Engineering a Minibinder Against a Fusobacterium Lipoprotein

The surface that the binder covers is largely helical and hydrophobic, a strip of aromatic and aliphatic side chains with an asparagine near one end. It belongs to a membrane lipoprotein lipid attachment site-containing protein from Fusobacterium. All structures and outcomes here are computed predictions, not experimental measurements.

Target sequence: MKKIFLFLTLALSLVLTGCSNDQDYIDAVKSIVVEDVLYSNTTEELAANAIGIATNQKVDVSQLTWKVDGKTRDGKVIVADYNNNRVYFTTVKNGDYIEYTYADIYIITAENKKLTLNELYYTDVVNSFTNLFNQ

Starting binder, 79 residues: MSLEEKKAIARKALRELNESYERRMEELLKRVVENRAAKGKIPEEEREEIEERLQREILSLIEKYFKRREELLKVLAER

Structure prediction before any mutation:
């Protein structure tokens, strides 16, 4: 049985001279290191794993496309997409850093089902348990 | 109580919740293994009843864990 850890930590990226366009902003977010969130060490891996769990597929970071999907008062909403399965990150620019909290991460599947990070962990655990008892 | 104090309490509760869940799940999974090893040693209907009960206990544990975890995560997300 997989061990479940969740850190609610501030994910940070150093931004040299503010982001002048959306691609620079996206690149900064993609590179943010996370602390073993959803079995991932980077924002890219987190997004791929979220889609993989939600769809019961293997998803590689290279298969994702990224875009800005809105603005907030203090930042931007960044979306990772694979086959219309979309992972949302609500980010905040704080001086020279871009940050987000893990509590605001969610996925909307191609079937328009919304899952939080906690629900993705739940899904993965239930699937593993179901496999155990269907042997 | 300040927001920071609430969050500190929630972080501690989450660690304790995780430790308790892991301990209880390990216990239940050990009983699943033991019951499966009892095949041929007890009536099959009795063995199946025990397995079904263990399955329900495990699913209940998972549901309670993630429900409580969700509550704690909401506290940690408060502004």
């Amino acid at each position: 049985m997989k061990k479940i850890f969740l850190f609610l930590t501030l994910a940070l990226s150093l931004v040299l001279t503010g982001c002048s366009n959306d691609q620079d902003y996206i690149d900064a977010v993609k590179s943010i290191v996370v602390e073993d969130v959803l079995y991932s060490n980077t924002t890219e891996e987190l997004a791929a794993n979220a889609i993989g769990i939600a769809t019961n597929q293997k998803v590689d970071v290279s298969q994702l496309t990224w875009k800005v999907d809105g603005k907030t008062r203090d930042g931007k909403v960044i979306v990772a997409d694979y086959n219309n399965n979309r992972v949302y990150f609500t980010t905040v620019k704080n001086g020279d850093y871009i940050e987000y909290t893990y509590a605001d991460i969610y996925i909307i599947t191609a079937e328009n089902k919304k899952l939080t990070l906690n629900e993705l962990y739940y899904t993965d655990v239930v699937n593993s348990f179901t496999n155990l008892f269907n042997q | 109580m300040s927001l920071e104090e609430k969050k500190a309490i929630a972080r501690k509760a989450l660690r304790e919740l995780n430790e308790s869940y892991e301990r209880r799940m390990e216990e239940l999974l050990k009983r699943v293994v033991e019951n499966r090893a009892a095949k041929g040693k007890i009536p099959e209907e009795e063995r199946e009843e025990i397995e079904e009960r263990l399955q329900r206990e495990i699913l209940s544990l998972i549901e309670k864990y993630f429900k409580r975890r969700e509550e704690l995560l909401k506290v940690l997300a408060e502004r």

The binder's second helix makes most of the initial contacts. Its Ile58, Ile62 and Phe66 lie along the target helix from Tyr121 to Phe133, while its Arg69 and Glu70 hydrogen-bond to target Asn118. Each variant is built on the running best and compared with it.

The first variant, R36Y, is classified as strongly affinity-reducing in the prediction. Arg36, on the binder's first helix, hydrogen-bonds to the backbone of target Leu132; with tyrosine there, the binder cannot be placed reliably. A rigid ring may be a poor substitute for a long, flexible, positively charged donor at the end of the target helix. Arg36 stays.

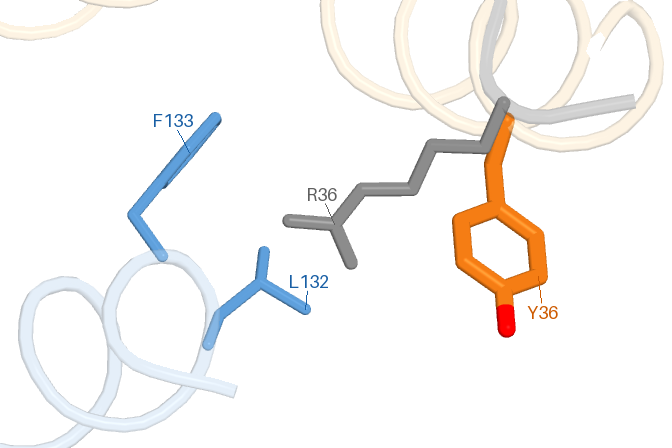
R36Y laid onto the earlier design's pose near target Leu132 and Phe133, with the old side chain gray, the new one orange and target residues blue. The close-ups each come from a single predicted structure, whose polar contacts are dashed; a bond that most other predictions lack is treated as absent in the text.

The Q55K + F66Y variant looks, in the model, like a better binder than the running best. Binder Lys55 keeps the glutamine's contact with target Phe133 and adds Phe129. Binder Tyr66, like the phenylalanine, rests against target Tyr121, Tyr122 and Val125 and makes a backbone hydrogen bond to Asn118. Elsewhere, binder Glu70 settles against that asparagine and binder Arg36 loses its hydrogen bond, so that bond alone probably does not explain the R36Y result. Neither mutation can be credited separately, and both are carried forward.

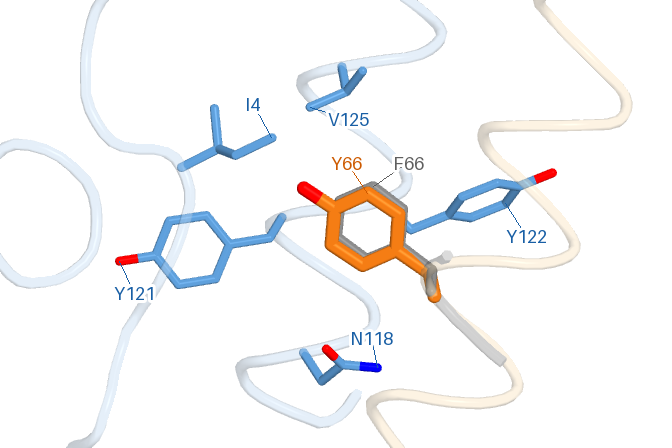
F66Y beside target Asn118, Tyr121, Tyr122 and Val125.

For L59F, the computed call is better. Leu59, on the binder's second helix, touches only target Phe129, whereas phenylalanine also reaches Val126 and Phe133. The pose shifts: binder Met25 and Leu29 now meet target Phe129, binder Lys55 leaves it, and binder Arg36 recovers its hydrogen bond. The larger ring probably fills the space between hydrophobic side chains on successive turns of the target helix. This variant becomes the running best.

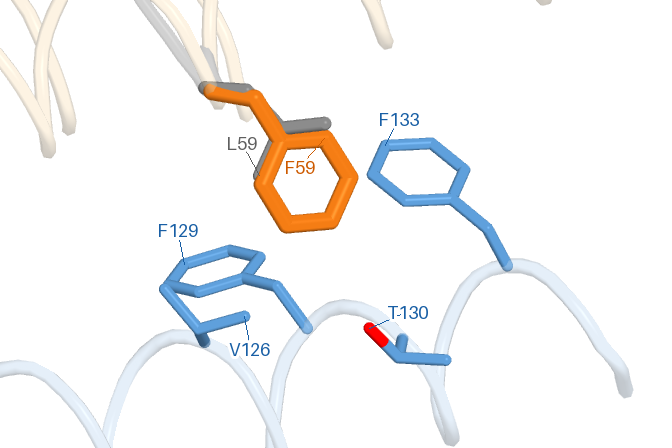
L59F among target Val126, Phe129, Thr130 and Phe133.

In essence, V33A moves predicted binding nowhere. Neither valine nor alanine at this position on the binder's first helix makes a lasting contact with the target, so the shorter side chain presumably takes nothing from the interface. Val33 is retained.

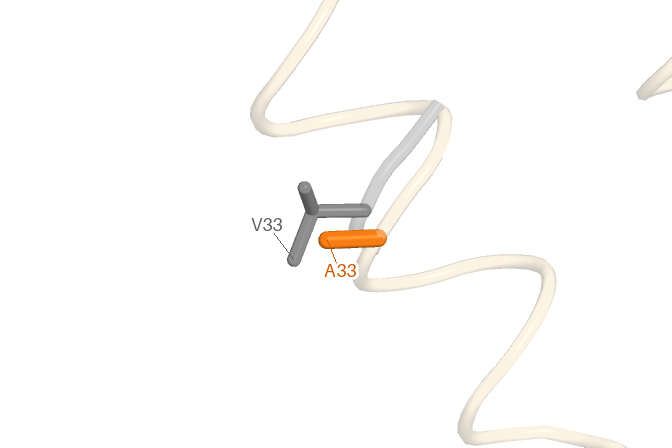
V33A, with no target residue close enough to be drawn.

Once Y21L + F59Y is in the sequence, affinity is expected to be much lower. Binder Tyr21 only grazes target Val125, and its replacement lies against target Phe5. Binder Tyr59 keeps target Phe129 and Phe133 but trades the Val126 contact for a hydrogen bond to Thr130. Binder Glu70 also loses its bond to target Asn118, and binder Leu73 its contact there. A new hydrogen bond need not repay the cost of bringing a hydroxyl into a hydrophobic patch, although either mutation could be responsible. Both are discarded.

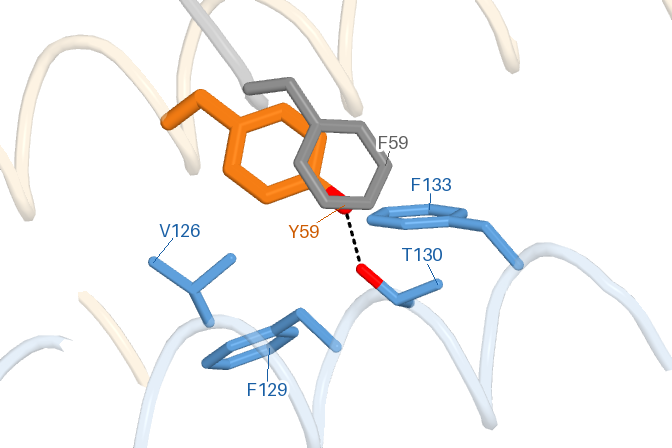
F59Y among target Val126, Phe129, Thr130 and Phe133.

The predicted affinity class for I62V is essentially unaltered. Valine is one carbon smaller than isoleucine, yet it touches the same target residues, Tyr122, Val125 and Phe129. This central binder position seems to tolerate a slightly smaller branched, nonpolar side chain. The running best keeps Ile62.

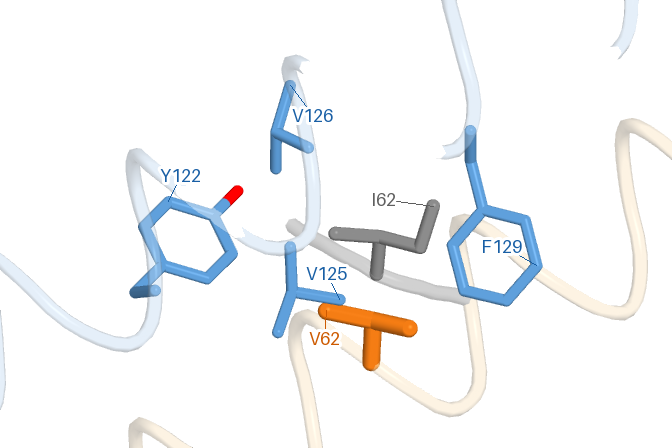
I62V facing target Tyr122, Val125, Val126 and Phe129.

The variant I62Q + A77G receives a computed classification of strongly affinity-reducing. Binder Ile62 sits in the middle of the hydrophobic strip, while binder Ala77 scarcely reaches target Ala103, and the variant has no dependable pose to compare. Burying a polar amide is a plausible cost, but glycine may also weaken the second helix, and the effects cannot be separated. Neither mutation is kept.

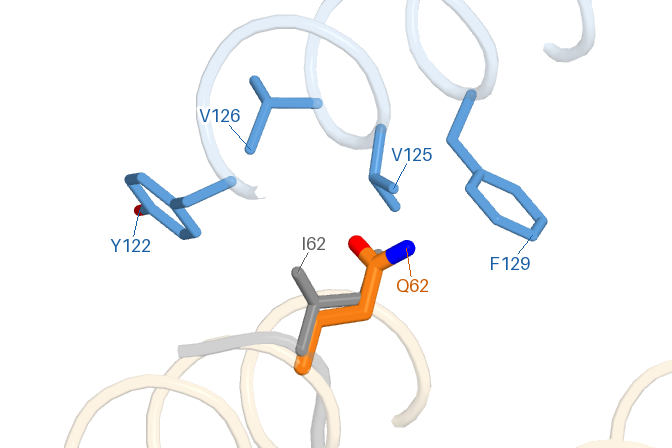
I62Q laid onto the earlier design's pose, facing target Tyr122, Val125, Val126 and Phe129.

As modelled, the Y66W variant looks like a far worse binder than the running best. Tryptophan still touches target Tyr121, Tyr122 and Val125, but it presses against Asn118 without the backbone hydrogen bond. Binder Glu70 loses its bond to that asparagine, and binder Leu73 its packing there. The double ring appears too bulky to leave the neighboring interactions intact, and Tyr66 remains.

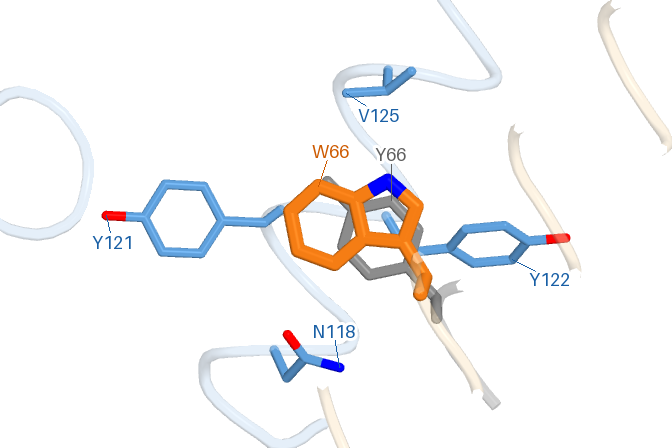
Y66W beside target Asn118, Tyr121, Tyr122 and Val125.

For Y21I + R36E, the predicted call is far worse. Beforehand, binder Tyr21 brushes target Val125 and binder Arg36 bonds to the backbone of target Leu132; afterward, the binding arrangement is uncertain. Glutamate reverses the charge and cannot donate a hydrogen bond, which may suit the exposed carbonyls at a helix end poorly. However, both variants that replace binder Tyr21 fare badly, so that mutation may matter too. The pair is rejected.

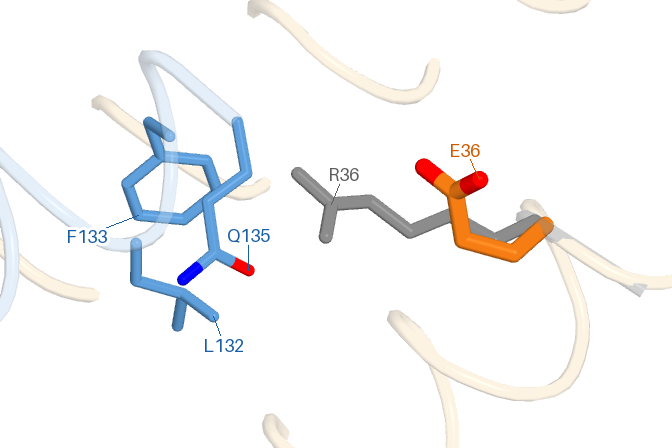
R36E laid onto the earlier design's pose near target Leu132, Phe133 and Gln135.

Put simply, E70G pushes predicted binding upward. In the running best, Glu70 on the binder's second helix hydrogen-bonds to target Thr116 and Asn118, whereas glycine hardly touches the asparagine. The contacts do not explain the gain, and glycine usually destabilizes a helix. One possibility is that stripping water from the carboxylate costs more than its bonds return. Gly70 joins the running best.

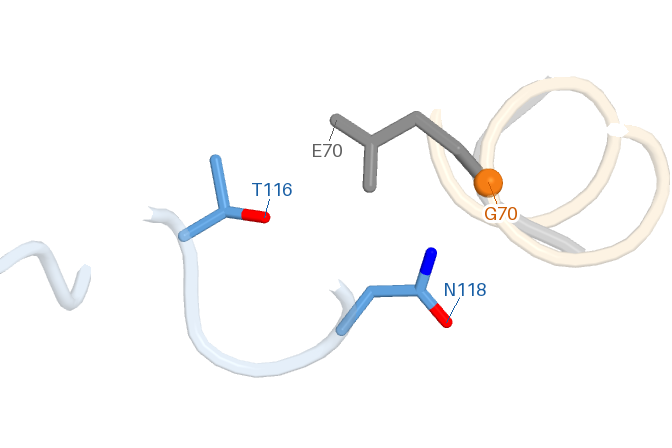
E70G near target Thr116 and Asn118.

With N18F + Y66F in the sequence, computed affinity is much lower. Asn18, on the binder's first helix, only skims target Ile4, while phenylalanine there lies against target Met1 and Phe5. Binder Phe66 keeps the same contacts as the tyrosine, so the contacts offer no clear cause. The missing hydroxyl could matter, as could the added bulk near the target's amino terminus. Neither mutation is adopted.

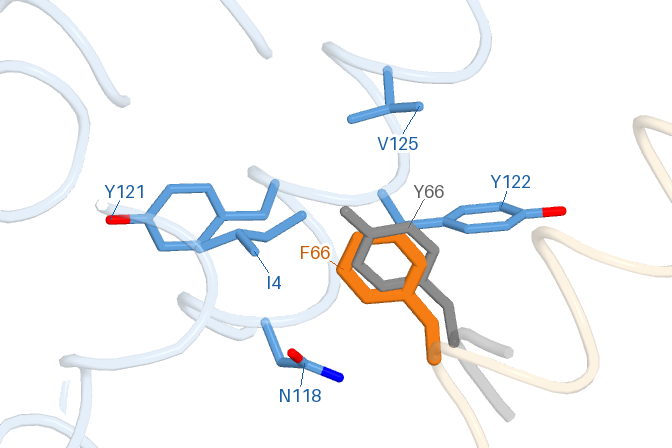
Y66F beside target Ile4, Asn118, Tyr121, Tyr122 and Val125.

The modelled affinity class for L29K is about unaltered. Lysine touches target Phe129 just as binder Leu29 does. Its methylene groups can probably stand in for leucine against the ring while its charged tip stays in water. Leu29 remains in the running best.

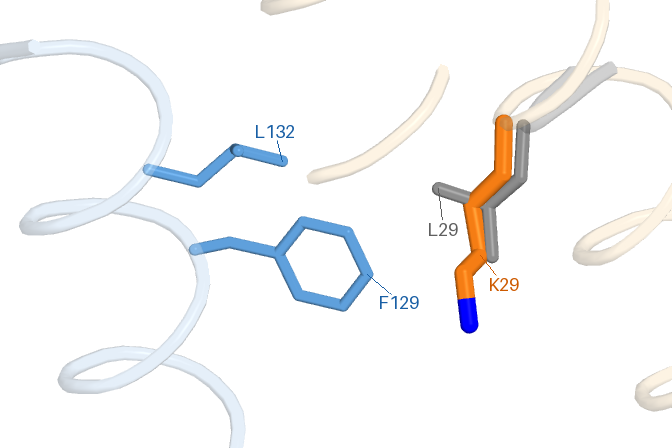
L29K near target Phe129 and Leu132.

The N18V variant is classified as affinity-neutral by prediction. Binder Asn18 has only a glancing contact with target Ile4, and valine makes no persistent one. Little seems to be lost or gained at this margin of the interface, and Asn18 stays.

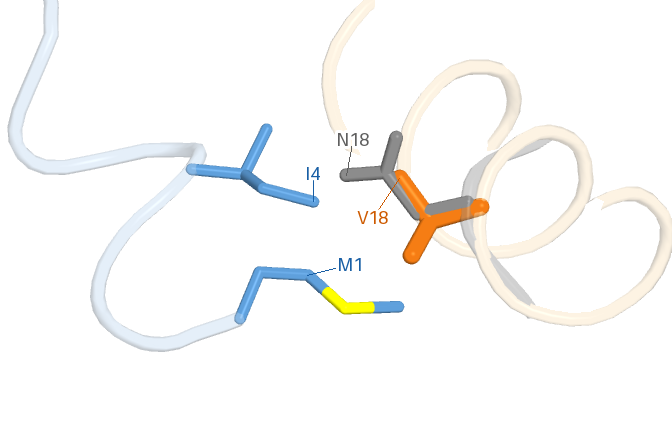
N18V near target Met1 and Ile4.

The N18G + Y66L variant looks like a much poorer binder than the running best in the prediction. No reliable pose emerges to show what replaces the contacts of binder Tyr66 with target Asn118, Tyr121, Tyr122 and Val125. Since binder Asn18 tolerates valine, loss of the aromatic ring is the likelier cause, though glycine could loosen the first helix in a way that valine does not. Both mutations are dropped.

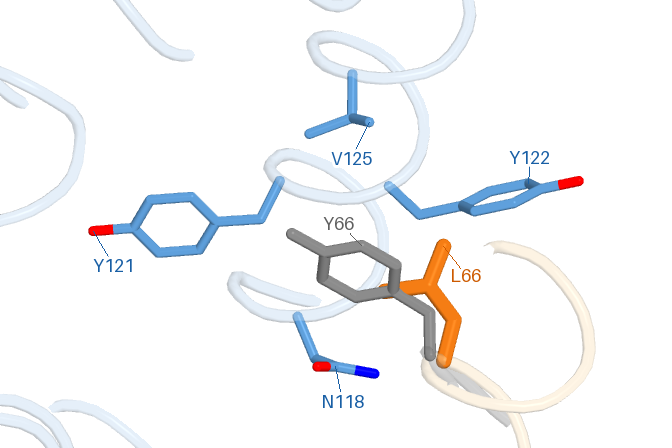
Y66L laid onto the earlier design's pose beside target Asn118, Tyr121, Tyr122 and Val125.

For R11E + Y66E, the modelled call is far worse. Binder Arg11 just reaches target Ile4, a faint contact that Glu11 does not sustain. Binder Glu66 retains only target Tyr122, losing Tyr121, Val125 and the bond to Asn118, and binder Leu73 also leaves that asparagine. A small charged group probably covers this hydrophobic patch poorly, although the charge reversal at binder position 11 may contribute. The running best is unchanged.

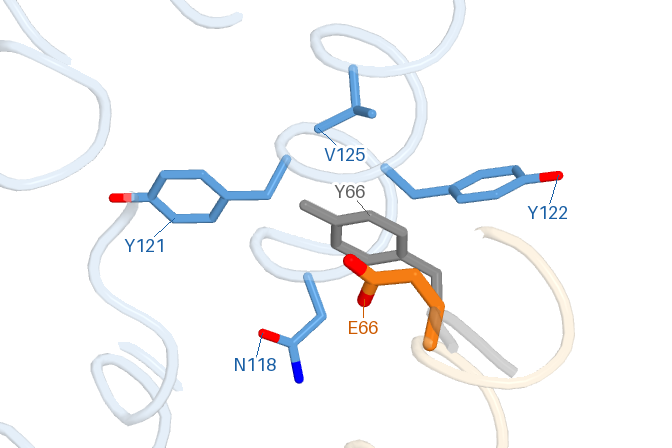
Y66E beside target Asn118, Tyr121, Tyr122 and Val125.

Basically, L29I leaves predicted binding where it is. Isoleucine preserves the leucine's contact with target Phe129, and binder Asn18 now rests against target Ile4 without evident benefit. With leucine, lysine and isoleucine faring alike, binder position 29 seems to accept aliphatic surface of various shapes. The mutation is not carried forward.

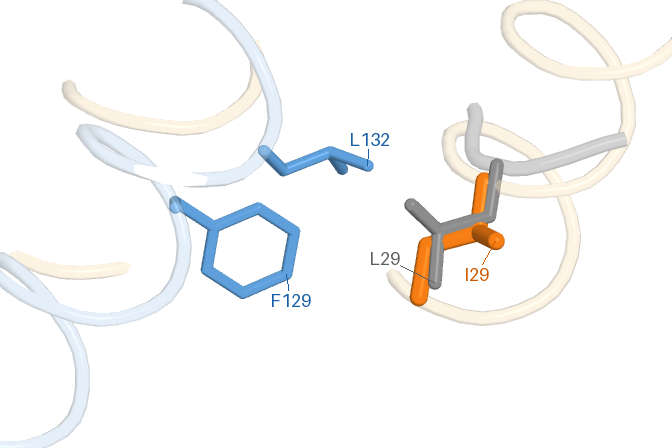
L29I near target Phe129 and Leu132.

The best design overall carries Q55K + L59F + F66Y + E70G, all on the second helix, and is predicted to bind far better than the starting design.

Final sequence: MSLEEKKAIARKALRELNESYERRMEELLKRVVENRAAKGKIPEEEREEIEERLKREIFSLIEKYYKRRGELLKVLAER

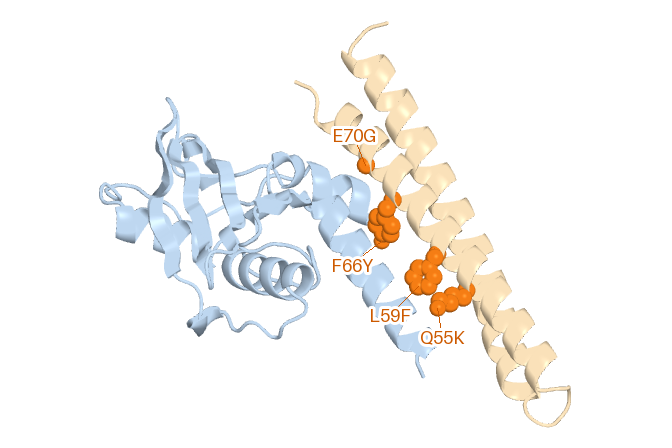
The whole final complex, with the target pale blue, the binder pale orange and side chains that differ from the start as orange spheres.

The predictions favor a binder that lays a continuous hydrophobic ridge along the target helix. Binder position 59 does best with phenylalanine, which in the final model spans target Val126, Phe129, Thr130 and Phe133. Binder position 62 suits isoleucine or valine against target Tyr122, Val125 and Phe129. Binder position 66 favors a single aromatic ring, tyrosine in the best design, over target Tyr121, Tyr122 and Val125. Binder Met25, Leu29, Val32, Glu51, Lys55 and Ile58 complete the packing around target Phe129 and Phe133, while binder Leu14 and Leu73 meet target Ile4 and Phe7, respectively.

Polar contacts flank this ridge. At one end, binder Arg36 bonds to the backbone of target Leu132. At the other, binder Tyr66 and Arg69 bond to target Asn118 and binder Arg79 forms a salt bridge with target Asp104, while glycine is favored over glutamate at binder position 70. Binder positions 29 and 33 tolerate the changes tried. The predictions argue against tyrosine at binder position 36 and tryptophan at 66. Less certainly, because the mutations come in pairs, they also discourage glutamate at 36, tyrosine at 59, glutamine at 62, leucine or glutamate at 66, and replacing binder Tyr21.